Editing a nanobody against ribonuclease H

The surface that this nanobody covered on ribonuclease H from Hahella chejuensis ran from several beta strands, across a loop containing glycine, histidine and proline, and onto a helix. It offered a mixture of exposed backbone, nonpolar patches and charged side chains. All the structures and binding effects described here came from a prediction model, with no laboratory testing.

Target sequence: MKTVEIYTDGACKKNPGPGGWGAILIYGKNEKEIYGGELDTTNNRMELMAAIEALRALKQGCKVELYTDSQYVRKGITEWMQNWIKKGWRTSGGDPVKNVDLWQALDKERNKHDISWRWVKGHSGHPLNERADELANLGVKEALGETG

Starting nanobody: EVQLVESGGGLVQPGGSLTLSCAASGFTVSSYIMAWYRQAPGKKRELVAGIFRAGLTYYMDSVKGRFTISRDNAKNSVYLQMNSLRAEDTAVYYCARYSPSEDDPNTVEPSWGQGTLVTVSS

The predicted pose of the binder on its target:
């Protein structure tokens, strides 16, 4: 049984400011590249959007390996979300969790699949995360109206 | 035992060509993401090119159109064909395999060969 491999990245020109996200989905010999952009966003939101939109692109529940170099996504998945869910998506001070809209969307999408999260570590980028970064930058250009 | 052995480096004039080879043992190259990195004196190691399990490739901007990464599954080897070489391409070139970390199997990191020196000089 083959696994869908997903590689994601986000980019933001200013933080906050124009940003983009990109993802590459691979299943056997099939490859799909997706990206998008927003004029008023943050890098952390674009990292989340990349994962959300990649998972949404799957038509049915899949076995997934999802690669990201985002420490923000890593900490959410491995450290923060369990407690956030238990406490109704509020901080200890009672405020809504920052970026709660995207964290809730990610939680909904991740529960549709059997996901193995792969945290990319190293001196330089992973080859396909670097390609996803190129897609994210295309998203930035589209949001700014700079692509034809 | 996992091993990556680079070869093919040497001295070449600007505009020349070299083919680097990375012979792998202890694993099948087509089952992993493989890459070439380079490190010039005083610089950080940087990704040059990569090849994914399904054959998708990536190149840094400064080498696009000049370098080609490929693999030969029968020889369990990865290659970097370098054409139109420039002085700025002078570096030690490393073959890398991306694999799970021993400390955390959910973290992936590169493991390196010993490198092969490419010098581009008139």
């Amino acid at each position: 049984m083959k696994t869908v491999e997903i590689y994601t990245d986000g980019a933001c020109k200013k933080n906050p400011g124009p940003g983009g996200w990109g993802a590459i989905l691979i299943y056997g010999k099939n490859e799909k590249e997706i990206y998008g952009g927003e004029l008023d966003t943050t890098n952390n939101r674009m990292e989340l959007m990349a994962a959300i939109e990649a998972l949404r692109a799957l038509k049915q529940g899949c076995k997934v390996e999802l690669y990201t170099d985002s420490q923000y996504v890593r900490k959410g998945i491995t450290e923060w979300m369990q407690n956030w869910i238990k406490k109704g998506w509020r901080t200890s001070g009672g405020d809504p969790v920052k970026n709660v809209d995207l964290w809730q969307a990610l939680d909904k999408e991740r529960n549709k699949h059997d996901i193995s999260w792969r945290w990319v570590k190293g001196h330089s980028g992973h080859p396909l995360n670097e390609r996803a970064d190129e897609l994210a930058n295309l998203g930035v250009k589209e949001a700014l109206g700079e692509t034809g | 035992e996992v091993q990556l052995v680079e070869s093919g480096g040497g001295l070449v004039q600007p505009g020349g060509s070299l083919t680097l080879s990375c012979a792998a043992s202890g694993f099948t190259v087509s089952s992993y993401i493989m890459a070439w990195y380079r490190q010039a004196p005083g610089k950080k190691r940087e990704l040059v090119a990569g090849i994914f399990r399904a054959g998708l490739t990536y190149y840094m901007d400064s080498v696009k159109g000049r370098f080609t990464i490929s693999r030969d599954n029968a020889k369990n080897s990865v290659y970097l064909q370098m054409n139109s070489l420039r002085a700025e391409d002078t570096a030690v070139y490393y073959c890398a395999r991306y694999s799970p970390s021993e400390d955390d199997p959910n973290t992936v990191e590169p493991s390196w060969g010993q490198g092969t020196l490419v010098t581009v000089s008139s």

Residues are numbered sequentially along each chain, without an antibody numbering scheme. At the start, binder residues I33, L47, Y58 and Y98 surrounded target P127, while binder F52 and L56 lay against target L128. The binder's CDR3 loop made backbone hydrogen bonds with target W119 and K121. Each design was built on the best one so far, the current lead, beginning with this sequence.

Introducing Y to R at position 58 kept the binder's predicted affinity about the same. This CDR2 tyrosine had rested on target P127, E130, R131 and E134. Arginine formed salt bridges with target E31 and E33, but also sat near the like charge of target R131, so gains and costs may have balanced. The edit was not kept.

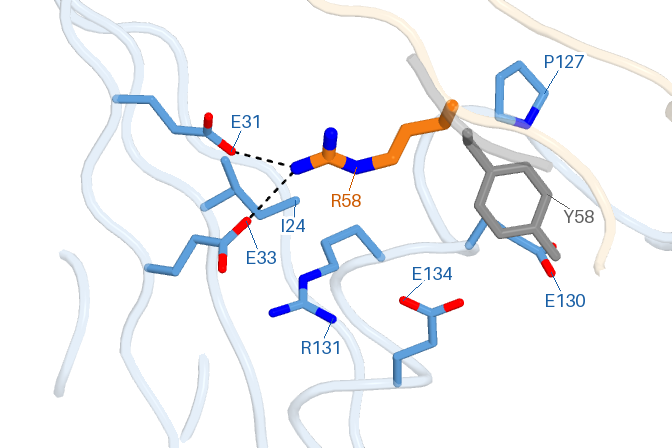
Y to R at position 58, with the old side chain gray, the new one orange and target residues, including E31, E33 and R131, blue. Dashes in these pictures mark polar contacts in a single prediction; the discussion ignores those that don't recur across predictions.

Predicted affinity following R to S at position 53 turned out essentially unchanged, and the current lead stayed. The CDR2 arginine's salt bridge with target E5 became a hydrogen bond from serine, suggesting that a neutral polar group could also satisfy this glutamate.

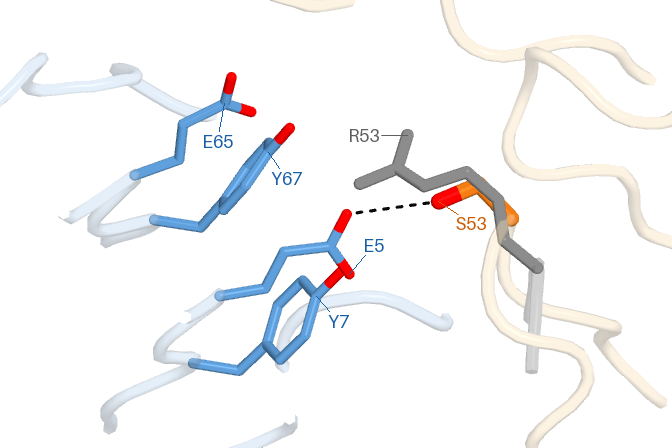
R to S at position 53, with target E5, Y7, E65 and Y67.

For the design with A to Y at position 35, predicted binding deteriorated sharply, and the edit was dropped. This CDR1 alanine had only grazed target P127. The tyrosine design could not be placed reliably on the target, so crowding by the large ring is only a plausible explanation.

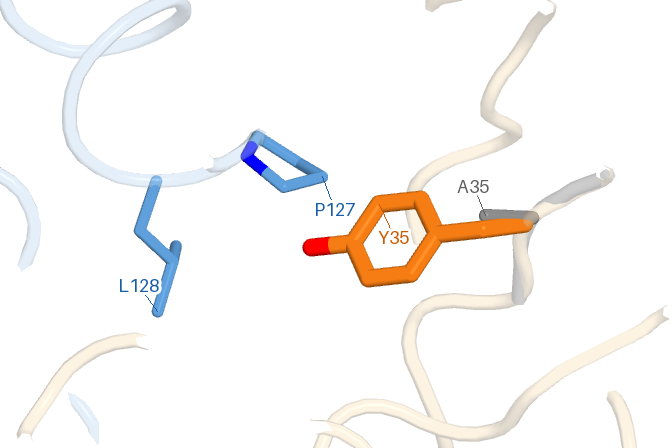
A to Y at position 35, with the old binder laid onto the new pose and target P127 and L128 drawn.

The binder bearing A to L at position 35 was predicted to stick worse than the current lead and was set aside. Again, no dependable binding arrangement emerged. Leucine is nonpolar like alanine, which points to bulk as the likely difficulty near target P127.

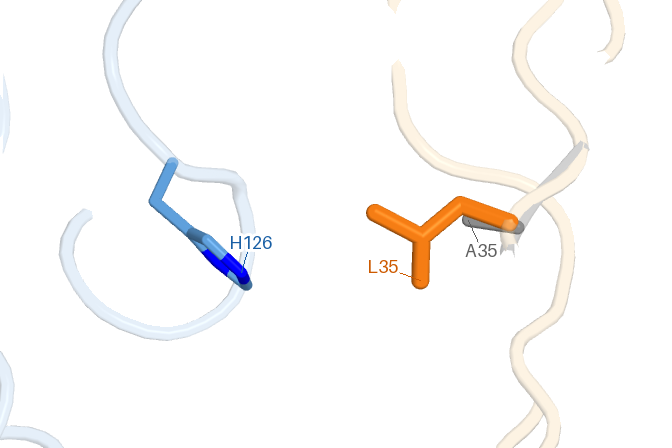
A to L at position 35, with the old binder laid onto the new pose and target H126 drawn.

The modeled complex suggested that N to G at position 106 did little to change binding. This CDR3 residue lost its side-chain hydrogen bond to target R118 but retained its backbone bond to target W119, which glycine can make too. The side chain appeared dispensable, though the current lead kept it.

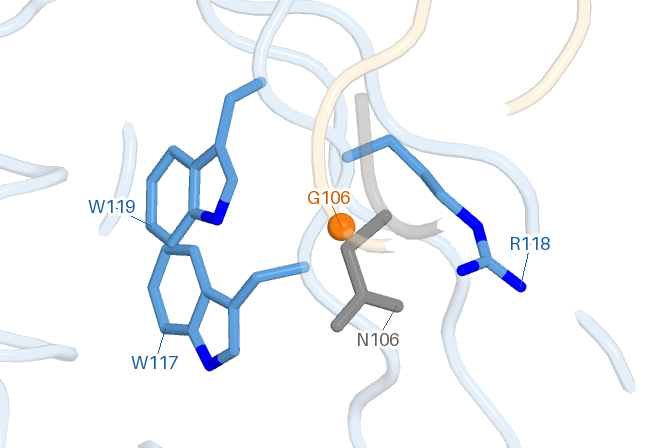
N to G at position 106, with target W117, R118 and W119.

Introducing R to K at position 53 lowered the predicted affinity, so arginine stayed. Lysine preserved the charge but lost the salt bridge, only brushing target E5 and E65. Since serine had bonded to that same E5 and been tolerated, making a polar contact seemed to matter more than carrying a positive charge.

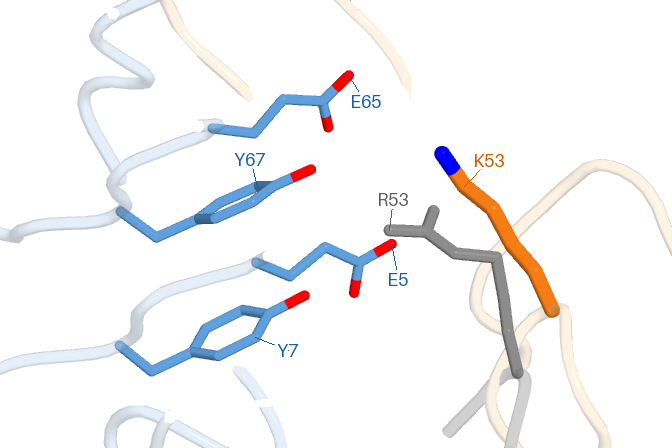
R to K at position 53, with target E5, Y7, E65 and Y67.

Computed affinity following F to K at position 52, R to A at position 53 and L to N at position 56 turned out far lower, and all three were discarded. The original CDR2 residues had covered target L128 and E31 and paired with target E5. Losing both nonpolar cover and a salt bridge could explain the drop, but the new complex was too uncertain to interpret, and no single edit can be blamed.

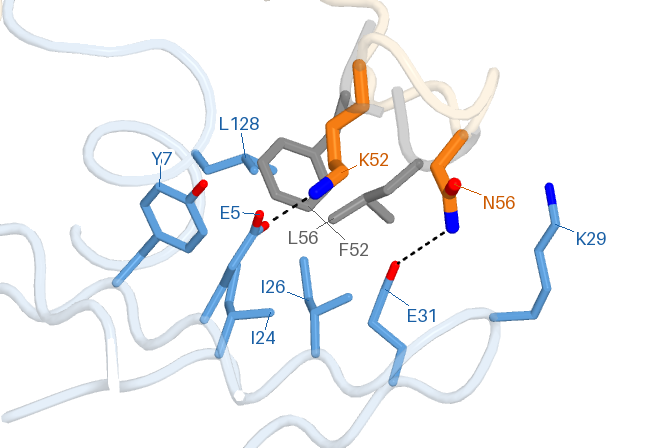
F to K at position 52 and L to N at position 56, with target residues including I26, E31 and L128.

For the design with L to I at position 56, S to G at position 99 and D to G at position 103, predicted binding improved, making it the current lead. In CDR2, isoleucine kept leucine's contact with target E31 and exchanged target L128 for I26. Neither CDR3 position touched the target steadily before or after, although glycines might have let that loop settle differently. The gain cannot be divided among the three edits.

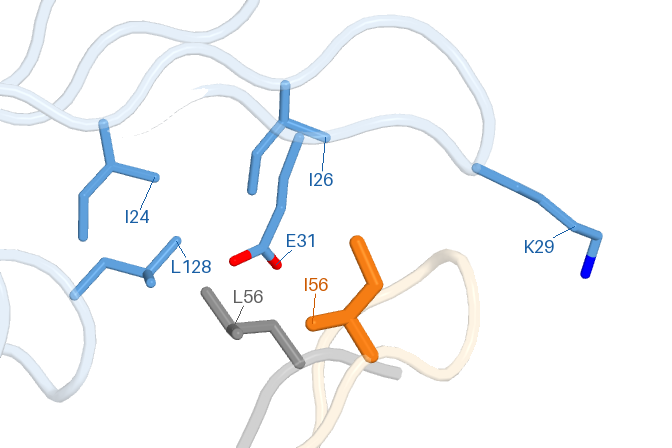
L to I at position 56, with target residues including I26, E31 and L128.

The binder bearing Y to W at position 98 was predicted to stick better than the current lead and replaced it. The CDR3 tyrosine had touched target H126 and P127 and hydrogen bonded to the backbone of target G125. Tryptophan gave up that bond but spread across target V120, S124, G125, H126 and P127. The broader fit of its double ring probably outweighed the loss. Elsewhere, binder T107 gained a hydrogen bond to target R74.

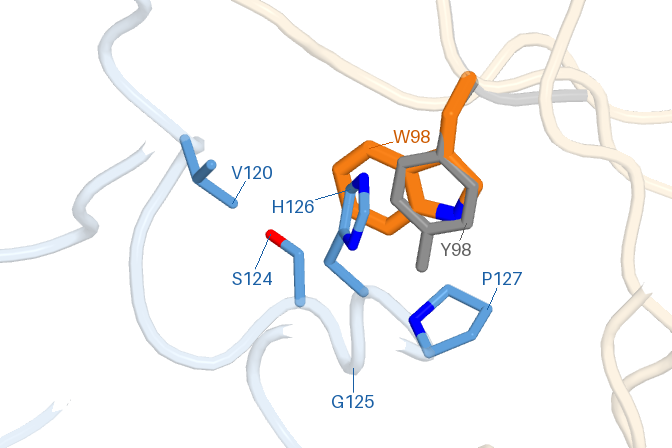
Y to W at position 98, with target V120 and S124 through P127.

The modeled complex suggested that I to T at position 33, Y to R at position 58 and G to S at position 99 together left binding about level, and none was carried forward. In CDR1, threonine stayed on target P127 while exchanging target Y7 for H126. Arginine traded tyrosine's hydrogen bond to target E134 for salt bridges with target E31 and E33, and binder position 99 still made no lasting contact. Opposing effects could have been hidden in the total.

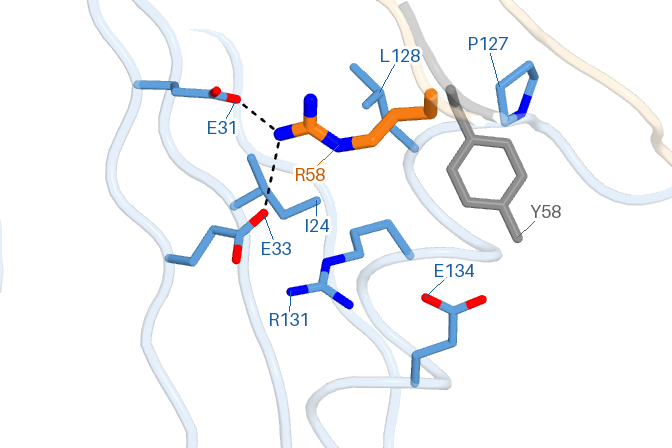
Y to R at position 58, with target residues including E31, E33, R131 and E134.

Introducing F to Y at position 52, Y to R at position 58 and W to Y at position 98 lowered the predicted affinity, leaving the current lead in place. Binder Y52 swapped packing against target P127 and L128 for contacts with Y7 and I26 and a hydrogen bond to the P127 backbone. Binder R58 again paired with target E31 and E33, while binder Y98 covered only target H126 and P127. Reversing the tryptophan gain likely contributed, though the edits were not separated here.

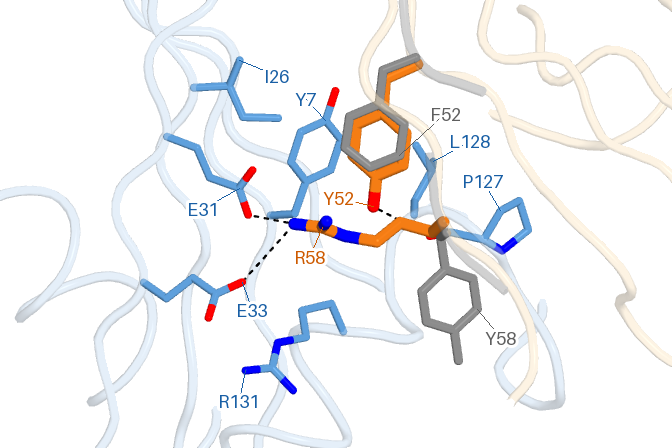
Y to R at position 58 and F to Y at position 52, with target residues including Y7, E31, E33 and P127.

Predicted affinity following T to W at position 107 turned out about the same, so threonine remained. In place of a hydrogen bond to target R74, the new CDR3 ring lay against target R74, W119, V120 and K121. However, binder D104 lost its salt bridge to target R74, and binder V108 lost its backbone bond to target K121. Those losses may have offset the extra packing.

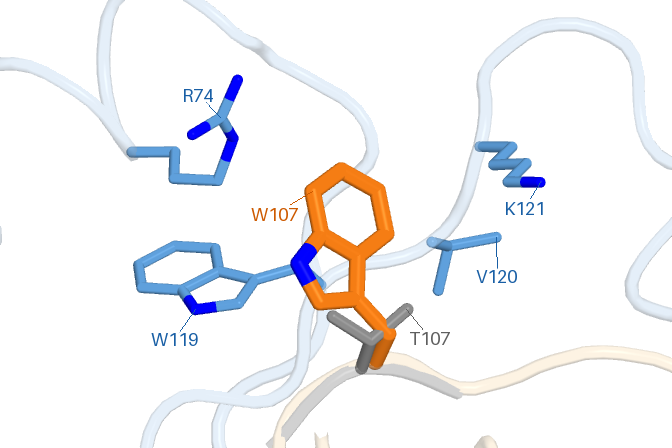
T to W at position 107, with target R74, W119, V120 and K121.

For the design with R to V at position 53, W to H at position 98 and T to Q at position 107, predicted binding deteriorated greatly, and the set was rejected. It replaced the partners of target E5 and R74 and shrank the ring covering the target's loop. With no trustworthy model of the new interface, the share of each edit remained unknown.

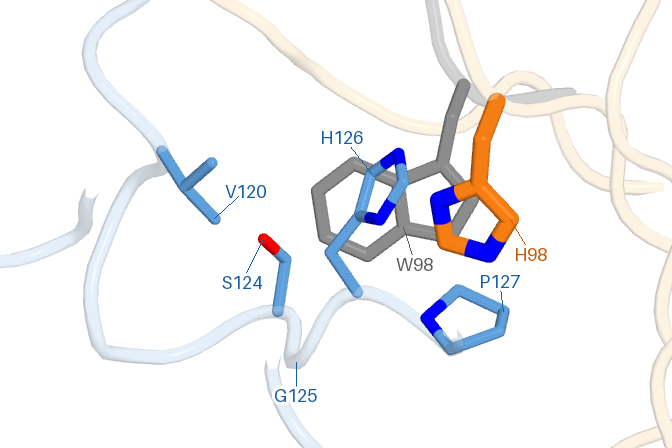
W to H at position 98, with target V120 and S124 through P127.

The binder bearing Y to R at position 58 as its only new edit was predicted to stick about as well as the current lead, which was retained. Salt bridges to target E31 and E33 replaced tyrosine's packing along the helix and its bond to target E134. As before, repulsion from target R131 may have limited the benefit.

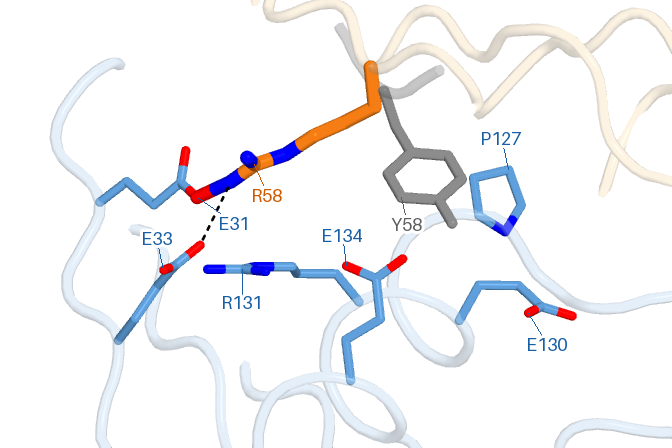
Y to R at position 58, with target residues including E31, E33, R131 and E134.

The modeled complex suggested that I to T at position 33 tightened binding, and this design became the current lead. Isoleucine had touched target Y7 and P127, whereas threonine touched target H126 and P127. A smaller, polar side chain may suit the space beside histidine. The same edit had brought no net gain alongside those at positions 58 and 99, so its companions had apparently masked it.

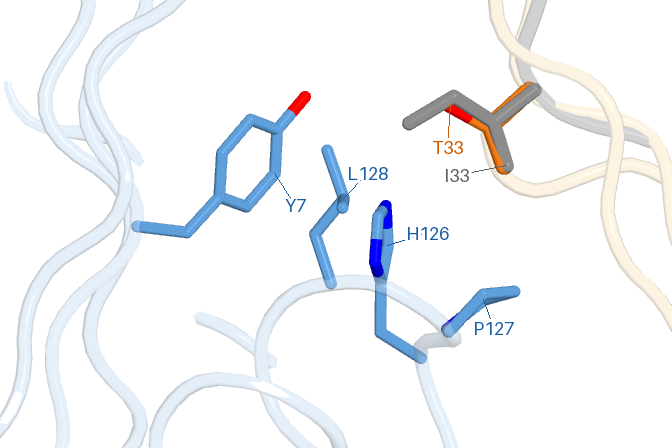
I to T at position 33, with target Y7, H126, P127 and L128.

Introducing A to R at position 35 lowered the predicted affinity steeply, and alanine stayed. Its glancing contact with target P127 gave way to a complex that could not be modeled with confidence. Aromatic, aliphatic and charged replacements had now all fared worse, consistent with a shortage of room.

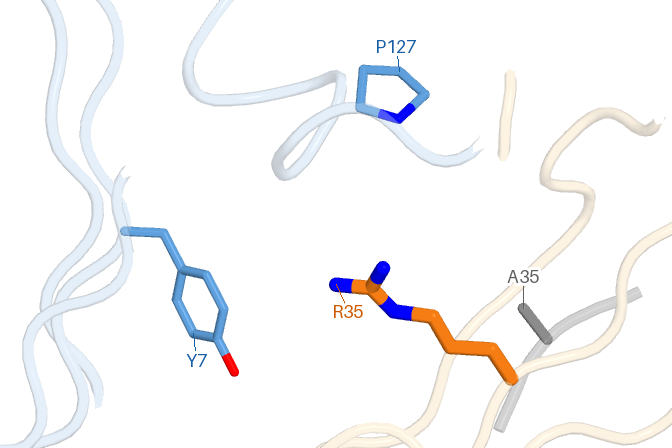
A to R at position 35, with target Y7 and P127.

Computed affinity following F to M at position 52 turned out higher, and the edit joined the current lead. Both side chains rested on target P127 and L128, so the contacts do not explain the gain. Flexible methionine may simply have fitted this nonpolar patch more comfortably than a rigid ring.

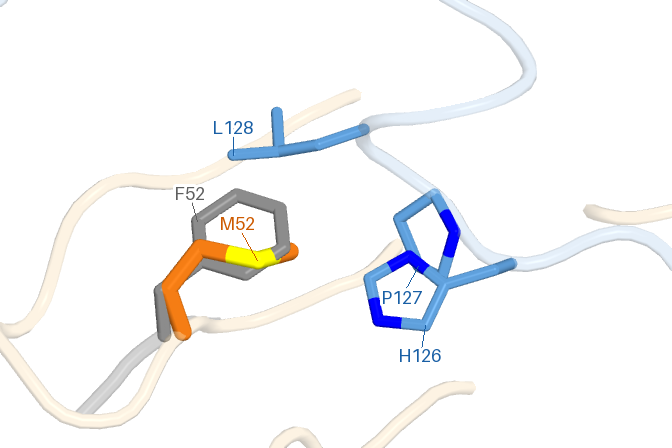
F to M at position 52, with target H126, P127 and L128.

For the design with Y to D at position 58, predicted binding persisted roughly unchanged, and the edit was not adopted. Tyrosine's broad packing on the helix and hydrogen bond to target E134 gave way to a salt bridge with target R131. With both charges available nearby on the target, aspartate and arginine could each find a partner, which may explain why both were tolerated.

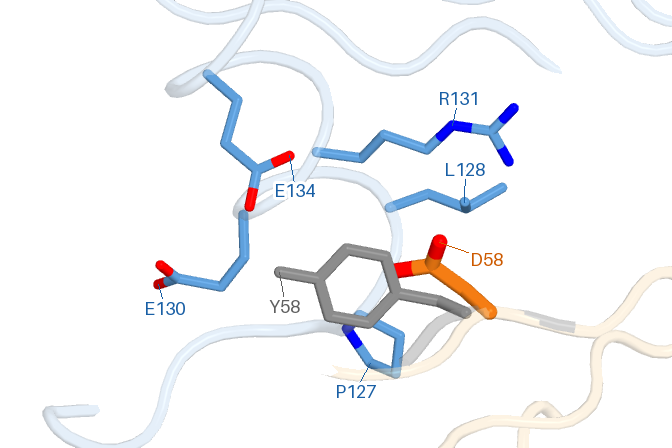
Y to D at position 58, with target residues including E130, R131 and E134.

The best design overall was predicted to bind far better than the start, with a confidently modeled interface. It carried I to T at position 33, F to M at position 52, L to I at position 56, Y to W at position 98, S to G at position 99 and D to G at position 103.

Final nanobody: EVQLVESGGGLVQPGGSLTLSCAASGFTVSSYTMAWYRQAPGKKRELVAGIMRAGITYYMDSVKGRFTISRDNAKNSVYLQMNSLRAEDTAVYYCARWGPSEGDPNTVEPSWGQGTLVTVSS

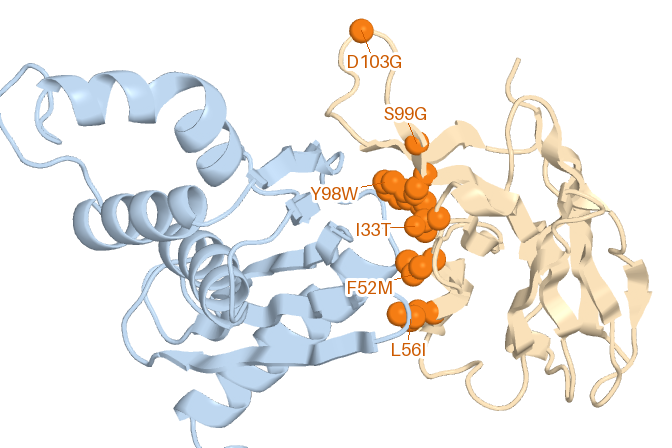
The final complex, with the target pale blue, the binder pale orange and side chains that differ from the start as orange spheres.

The predictions favored a binder that fitted closely around the target stretch from S124 to L128. That meant a broad tryptophan at binder position 98, a small polar threonine at 33 and a flexible nonpolar methionine at 52, with framework Y37 and L47 alongside. Isoleucine at 56 and glycines at 99 and 103 were supported as a group. Binder positions 106 and 108 paired their backbones with target W119 and K121, while binder position 53 appeared to need a side chain that bonded to target E5, as arginine and serine did.

Binder position 58 accepted tyrosine or either charge, and extra bulk at 107 brought no predicted gain. The models argued against enlarging alanine at 35, treating lysine as a stand-in for arginine at 53, or stripping CDR2 of its nonpolar side chains and salt bridge together.